Editing a minibinder against a Bacillales NUDIX hydrolase

The target was a NUDIX hydrolase from Bacillales: MFVWEGSAAVCVNDHRQLLMVLQGTPEEPKRWSVPSGGKKPGETLQECCVREVWEETGFVARIRREMWVKRMKSNDAQITVHYFETEIIGGHPRLHDPDGLIHEVAWISPEALEHLELSFPEDRDPLLSVLRSRRSP

The starting design was a minibinder of 68 residues: SEKRLSDYLFLLVLRLIRLGAEVAAMPGPGARERYIEEERRRMLASMPESEREDAEEIIEGFIEDLRQ

Backbone model:
């Protein structure tokens, strides 16, 4: 049985835009997701979340709270993703992705999120709900 | 026993979930089977050699479930 446990960062800026990355292997269509990755041995899920944001975007994040947990099951694979609300406290856009799987970093509007090709299509509605709960200035 | 997915195999699982949705929307078992076989070949070709044995196991298990 194959298992994956990791963290995903839900980071919304003052313009109601969501931090997202374009990911995929070189031979396949690239798709968007929030910054996310697998937990390393000895690491907490919060530490994993902060590390993945830095590796994939170059931003330094602080954890605000855990938002939800997604569990996915398929035949011989079990996937658990812990979503954390995060705040950017520093850093600059750049890629520190050793596997070459991240190709772009962007702040994504709710309108764009409605139509983007997502790595996790089931995340669209929860993420839109987060963006819609934010008030315009 | 549990085996941890690499990031390549994790992305493979995501693609397999999407394949299931695409196949469910297709008419006719012939078209479905041709698409499944073509996507299977593409997924395996995109894997590093070191991941290919595990990828084959994951793909076959998922496709077996899809055919039920």

The site on the target included the strand from Met1 to Trp4 and a largely nonpolar patch formed by Trp4, Met72, Ala77, Ile79 and Phe120. Around these lay polar Ser74 and Asn75, a loop bearing Thr25, Glu27 and Glu28, and another bearing Asp99 and Leu101. All structures and binding effects described here were predicted by computation, not measured in a laboratory. Each round edited the best design so far, called the parent. The first parent, the starting design, could not be placed reliably on the target.

Round 1. Here F62H was examined, and predicted binding to the target was greatly enhanced. With phenylalanine at this position in its third helix, the binder had no settled placement. With histidine it docked, and His62 lay against target Ser74 and Asn75, hydrogen bonding to both the side chain and the backbone of Ser74. Histidine keeps a flat ring but adds nitrogens that can donate or accept hydrogen bonds, which probably suited this polar spot. The variant became the parent.

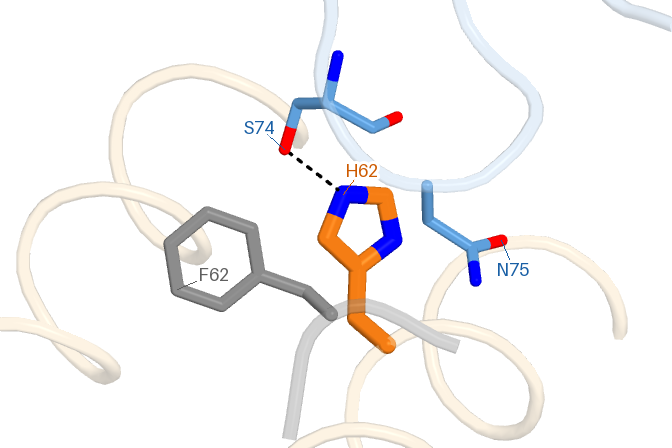
F62H beside target Ser74 and Asn75, with the old side chain in gray, the new one in orange and target residues in blue. Only one of the repeated predictions is pictured each time, with dashes for its possible hydrogen bonds; the text follows the consensus of the predictions, so the two can differ.

Round 2. When the binder carried Y8F, its predicted affinity held roughly steady. Tyr8, in the first helix, had rested on target Thr25, while Phe8 touched Thr25, Asp99 and Leu101. The wider contact brought no clear gain, and the hydroxyl seemed dispensable in this parent. Tyr8 was kept.

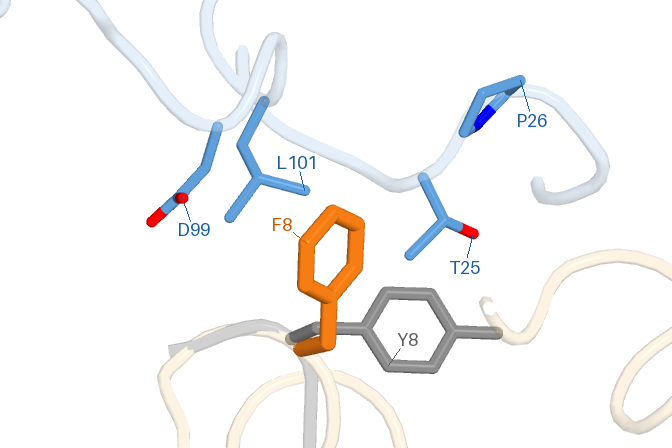
Y8F with target Thr25, Pro26, Asp99 and Leu101.

Round 3. With F10W, computed binding went down. Phe10, in the first helix, sat against target Trp4, Ile79 and Phe120, and tryptophan met the same residues. The contacts alone did not explain the loss, though the larger ring may have fitted this nonpolar patch less comfortably. The edit was dropped.

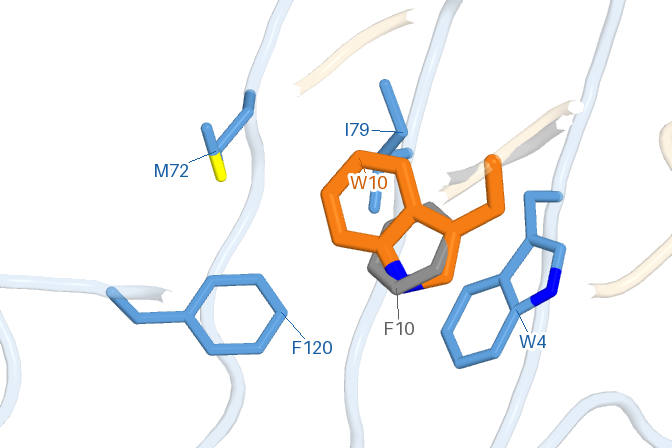
F10W among target Trp4, Met72, Ile79 and Phe120.

Round 4. The K3I/S6F/H62S variant, modelled with the target, appeared to be a far weaker binder. In the parent, Lys3 lay on target Phe2 and paired its backbone with Met1 and Val3, loop residue Ser6 grazed Trp4, and His62 bonded to Ser74. The variant had no reliable placement, so its new contacts could not be read and no single edit could be blamed. The parent stayed.

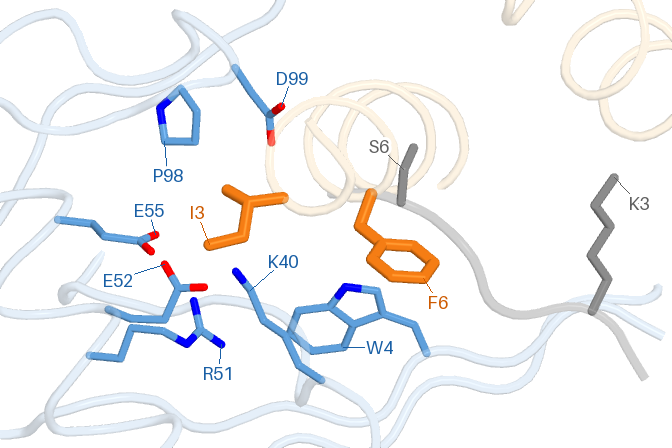
K3I and S6F, overlaid on the parent's pose, with target residues including Trp4, Lys40, Glu52 and Asp99.

Round 5. For L5Y/L11M/I58L, the predicted verdict was a severely impaired binder. In the parent, loop residue Leu5 had nestled against target Phe2, Val3 and Trp4, Leu11 of the first helix against Gly24 and Leu101, and Ile58 of the third against Phe2. After the edits, the binder no longer docked convincingly. Reshaping several nonpolar contacts at once may have spoiled the fit, but their effects could not be separated. The variant was discarded.

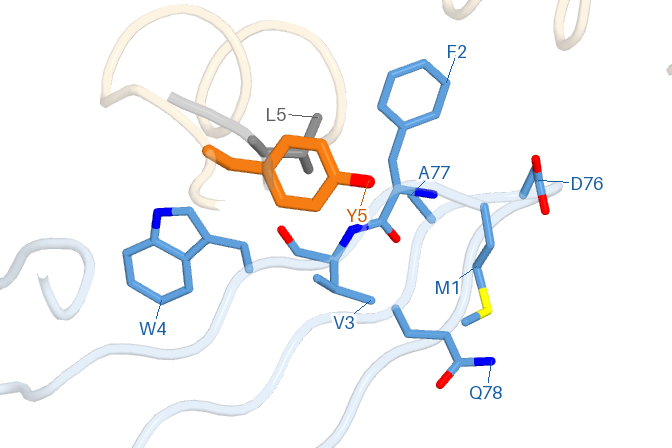
L5Y, overlaid on the parent's pose, near target Met1 to Trp4 and Asp76 to Gln78.

Round 6. Of the parent and the H62S variant, the better predicted binder was the parent. Ser62 only brushed target Ser74 and Asn75 and made neither of histidine's hydrogen bonds. Elsewhere, binder Asp65 lost its bond to Asn75, Asp7 its bond to the Gly38 backbone, and Glu2 its contact with Met1. Polarity alone seemed insufficient, as serine was probably too short to reach. The loss was smaller than in round 4, suggesting that the other edits there had added harm. His62 was retained.

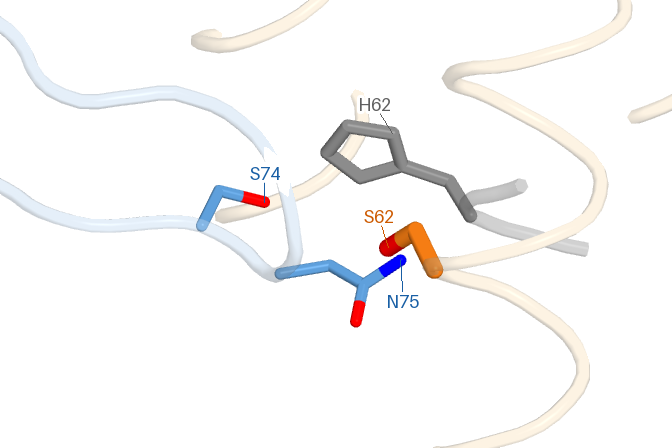
H62S beside target Ser74 and Asn75.

Round 7. Here L5S/F10Y/R15Y was examined, and predicted binding was greatly diminished. The edits shrank Leu5 beside the target's first strand, added a hydroxyl to Phe10 in the nonpolar patch, and removed the charge that let Arg15, in the first helix, form a salt bridge with target Glu28. Any of these could have been costly, but there was no trustworthy complex to inspect. The parent was unchanged.

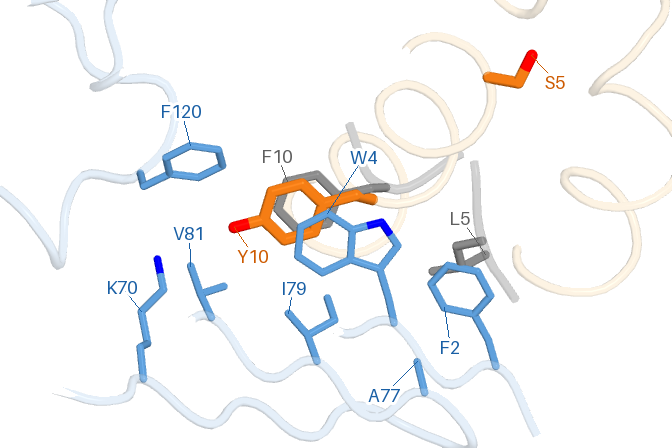
F10Y and L5S with target residues including Phe2, Trp4, Ile79 and Phe120.

Round 8. When the binder carried L5M, its predicted affinity rose. Met5 preserved leucine's contacts with target Phe2, Val3 and Trp4, including the backbone hydrogen bond to Val3, and also reached Ala77. The longer, unbranched side chain probably filled this nonpolar space more fully. Binder Tyr8 also gained a contact with Leu101 and a hydrogen bond to the Asp99 backbone. L5M was carried forward alongside F62H.

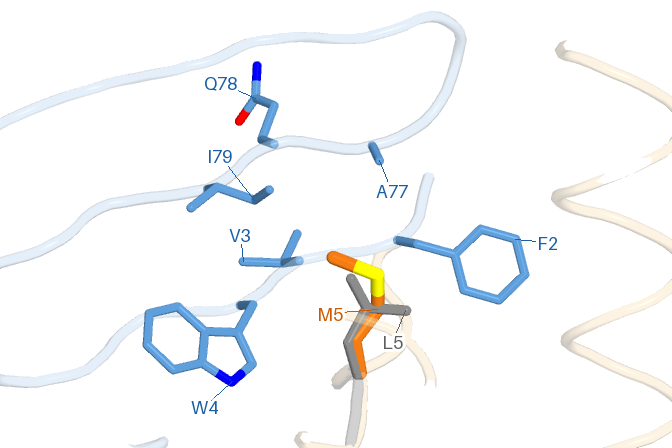
L5M with target Phe2 to Trp4 and Ala77 to Ile79.

Round 9. With I36M, computed binding stayed about where it was. Neither isoleucine nor methionine at this position in the second helix made lasting contact with the target, so the exchange presumably left the interface undisturbed. The edit was not kept.

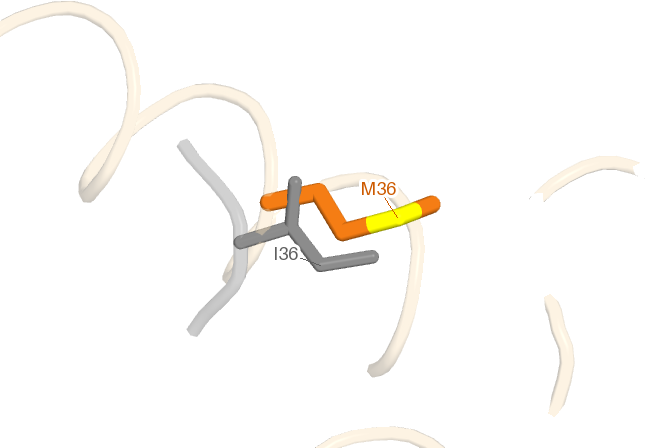
I36M, with no target residue near enough to be drawn.

Round 10. The R15W variant, modelled with the target, appeared to be a much weaker binder. Arg15 only grazed target Glu28 in this parent, yet replacing it left the binder without a dependable placement. So slight a contact did not explain so large a loss. Removing a positive charge near an acidic loop may have mattered in this particular sequence. The parent stayed.

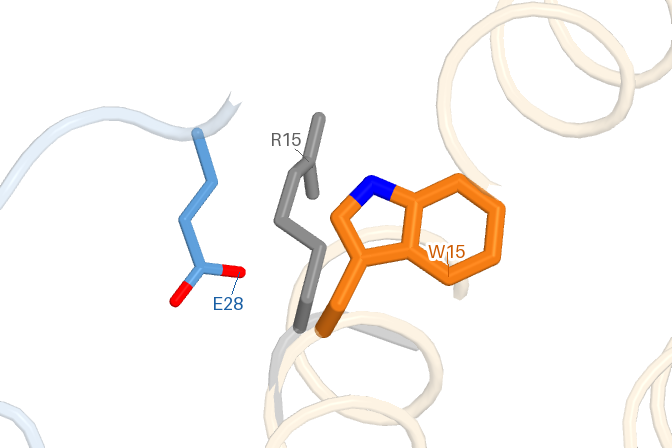
R15W beside target Glu28.

Round 11. For G61T, the predicted verdict was an impaired binder. The backbone of Gly61, in the third helix, had hydrogen bonded to target Asn75. Thr61 pressed against Asn75 instead, and although neighbouring His62 gained a bond to that residue, this did not compensate. The branched side chain may have blocked the close approach that glycine allowed. Gly61 was kept.

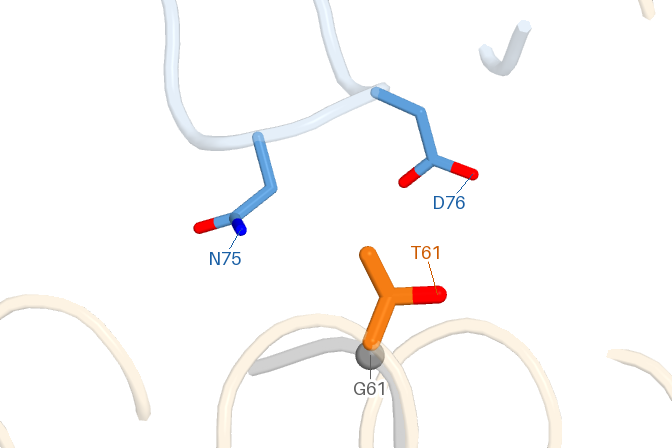
G61T beside target Asn75 and Asp76.

Round 12. Of the parent and the R15W/I17E/I58L variant, the better predicted binder was the variant. Trp15 lay against target Glu27 and Glu28, where arginine had only skimmed Glu28. Glu17, in the first helix, kept isoleucine's contact with Ser74 and added a hydrogen bond, while Leu58 rested on Phe2 as Ile58 had. Elsewhere, binder Arg18 gained a salt bridge with Glu28, Arg42 a bond to the Glu27 backbone, and Leu11 a contact with Thr25, although His62 lost its bond to the Ser74 backbone. Because R15W alone had done badly, its effect seemed to depend on its companions, and no one edit could take the credit. All three entered the new parent.

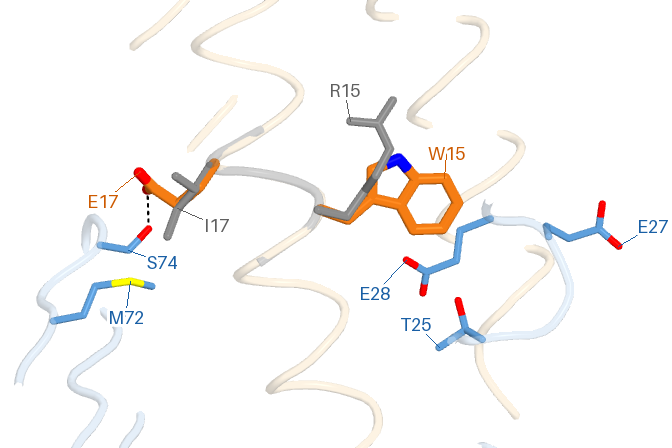
I17E and R15W with target Thr25, Glu27, Glu28, Met72 and Ser74.

Round 13. Here Y8H was examined, and predicted binding was sharply diminished. His8 still touched target Asp99 and Leu101, but lacked tyrosine's contact with Thr25 and its hydrogen bond to the Asp99 backbone. Binder Leu11 also came away from Gly24 and Thr25, and Ser46 lost its bond to Thr25. Since phenylalanine had been tolerated earlier, the smaller, more polar ring may have been less able to span the two target loops. Tyr8 stayed.

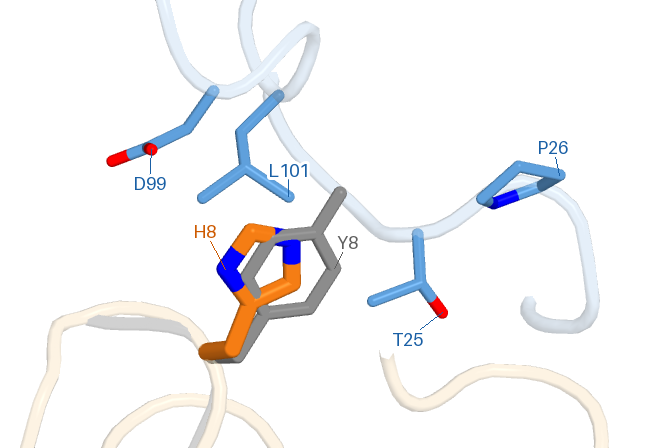
Y8H with target Thr25, Pro26, Asp99 and Leu101.

Round 14. When the binder carried D7T, its predicted affinity fell steeply. Asp7, in the first helix, had hydrogen bonded to target Trp4 and the Gly38 backbone, despite lying near negatively charged Glu52 and Asp99. Thr7 merely touched Leu101. Binder Ser46 also lost its bonds to Thr25 and Glu27, and Leu11 its contact with Thr25. Aspartate's hydrogen bonds apparently outweighed any repulsion, and it was retained.

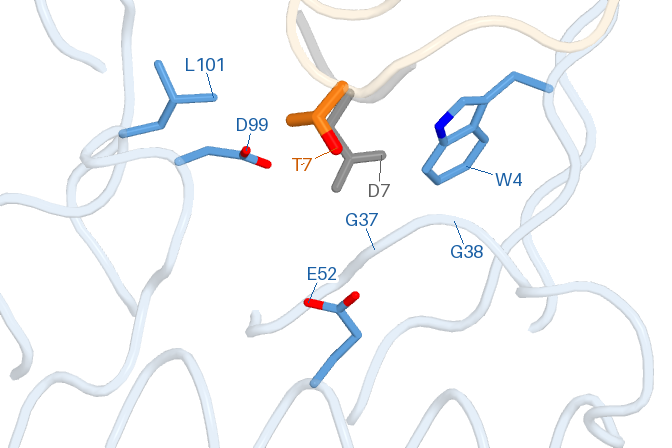
D7T with target Trp4, Gly37, Gly38, Glu52, Asp99 and Leu101.

Round 15. With G20A, computed binding went far down. Neither residue at this position in the first helix made lasting contact with the target, yet binder Leu11 lost hold of Gly24 and Thr25, and Ser46 lost its bond to Thr25. Direct contacts offered no explanation, though the added methyl group might have disturbed the packing of the binder's own helices. The edit was dropped.

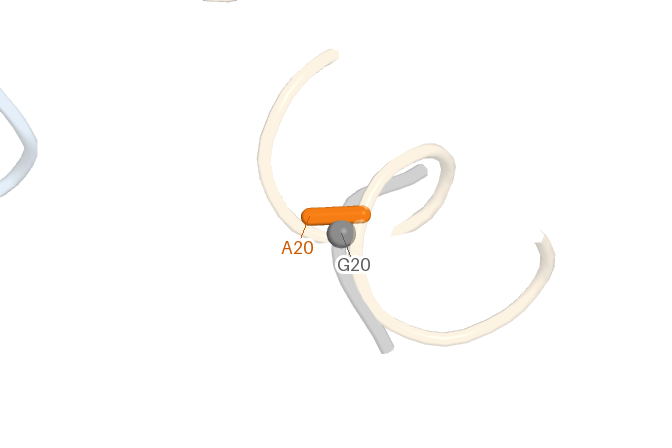
G20A, with no target residue close enough to be shown.

Round 16. The Y8H/R34A/S50E variant, modelled with the target, appeared to be a far weaker binder. Binder residues 8, 11 and 46 lost the same contacts as in round 13. Positions 34 and 50, in the second and third helices, had no lasting target contact before or after. Y8H therefore seemed sufficient to account for the loss, and the other edits did not rescue it. The parent stayed.

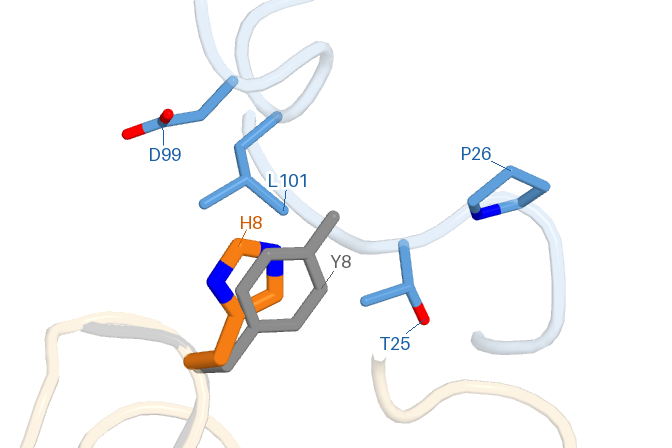
The Y8H edit of this variant with target Thr25, Pro26, Asp99 and Leu101.

The best design overall came from round 12 and carried L5M/R15W/I17E/I58L/F62H. It was predicted to bind far better than the starting design, with a confidently modelled interface.

Its sequence was: SEKRMSDYLFLLVLWLERLGAEVAAMPGPGARERYIEEERRRMLASMPESEREDAEELIEGHIEDLRQ

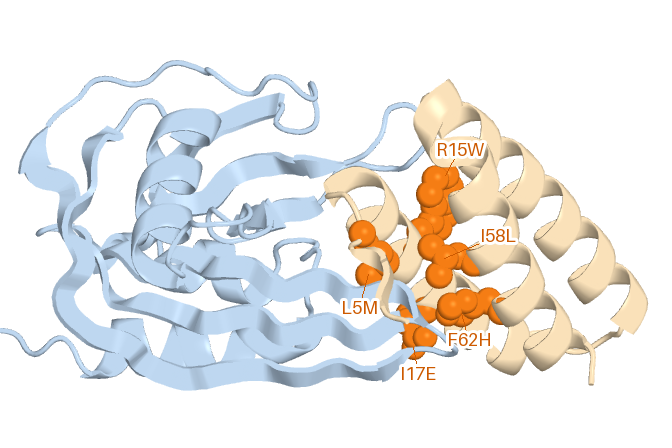
The whole final complex, with the target in pale blue, the binder in pale orange and side chains that differ from the start as orange spheres.

Against this target, the predictions favored a binder whose first residues paired backbone to backbone with target Met1 and Val3, with a long, flexible nonpolar side chain at position 5 reaching Ala77. Binder Phe10, Val13 and Leu14 covered the nonpolar patch, and Leu58 rested on target Phe2. Position 7 did best with aspartate's hydrogen bonds to target Trp4 and Gly38, and position 8 with a six-membered aromatic ring that, like Leu11, spanned Thr25 and Leu101.

Toward the edges, the predictions favored hydrogen bonding partners long enough to reach target Ser74 and Asn75. Histidine outperformed phenylalanine and serine at binder position 62, although Glu17 and Asp65 held those contacts in the final model. The target's acidic loop was met by binder Trp15, Arg18, Arg42 and Ser46, with Trp15 favored only in the company of I17E and I58L. The changes to avoid, by these predictions, were tryptophan at position 10, histidine at 8, threonine at 7, and added bulk at Gly61 or Gly20, even though Gly20 had no lasting contact with the target.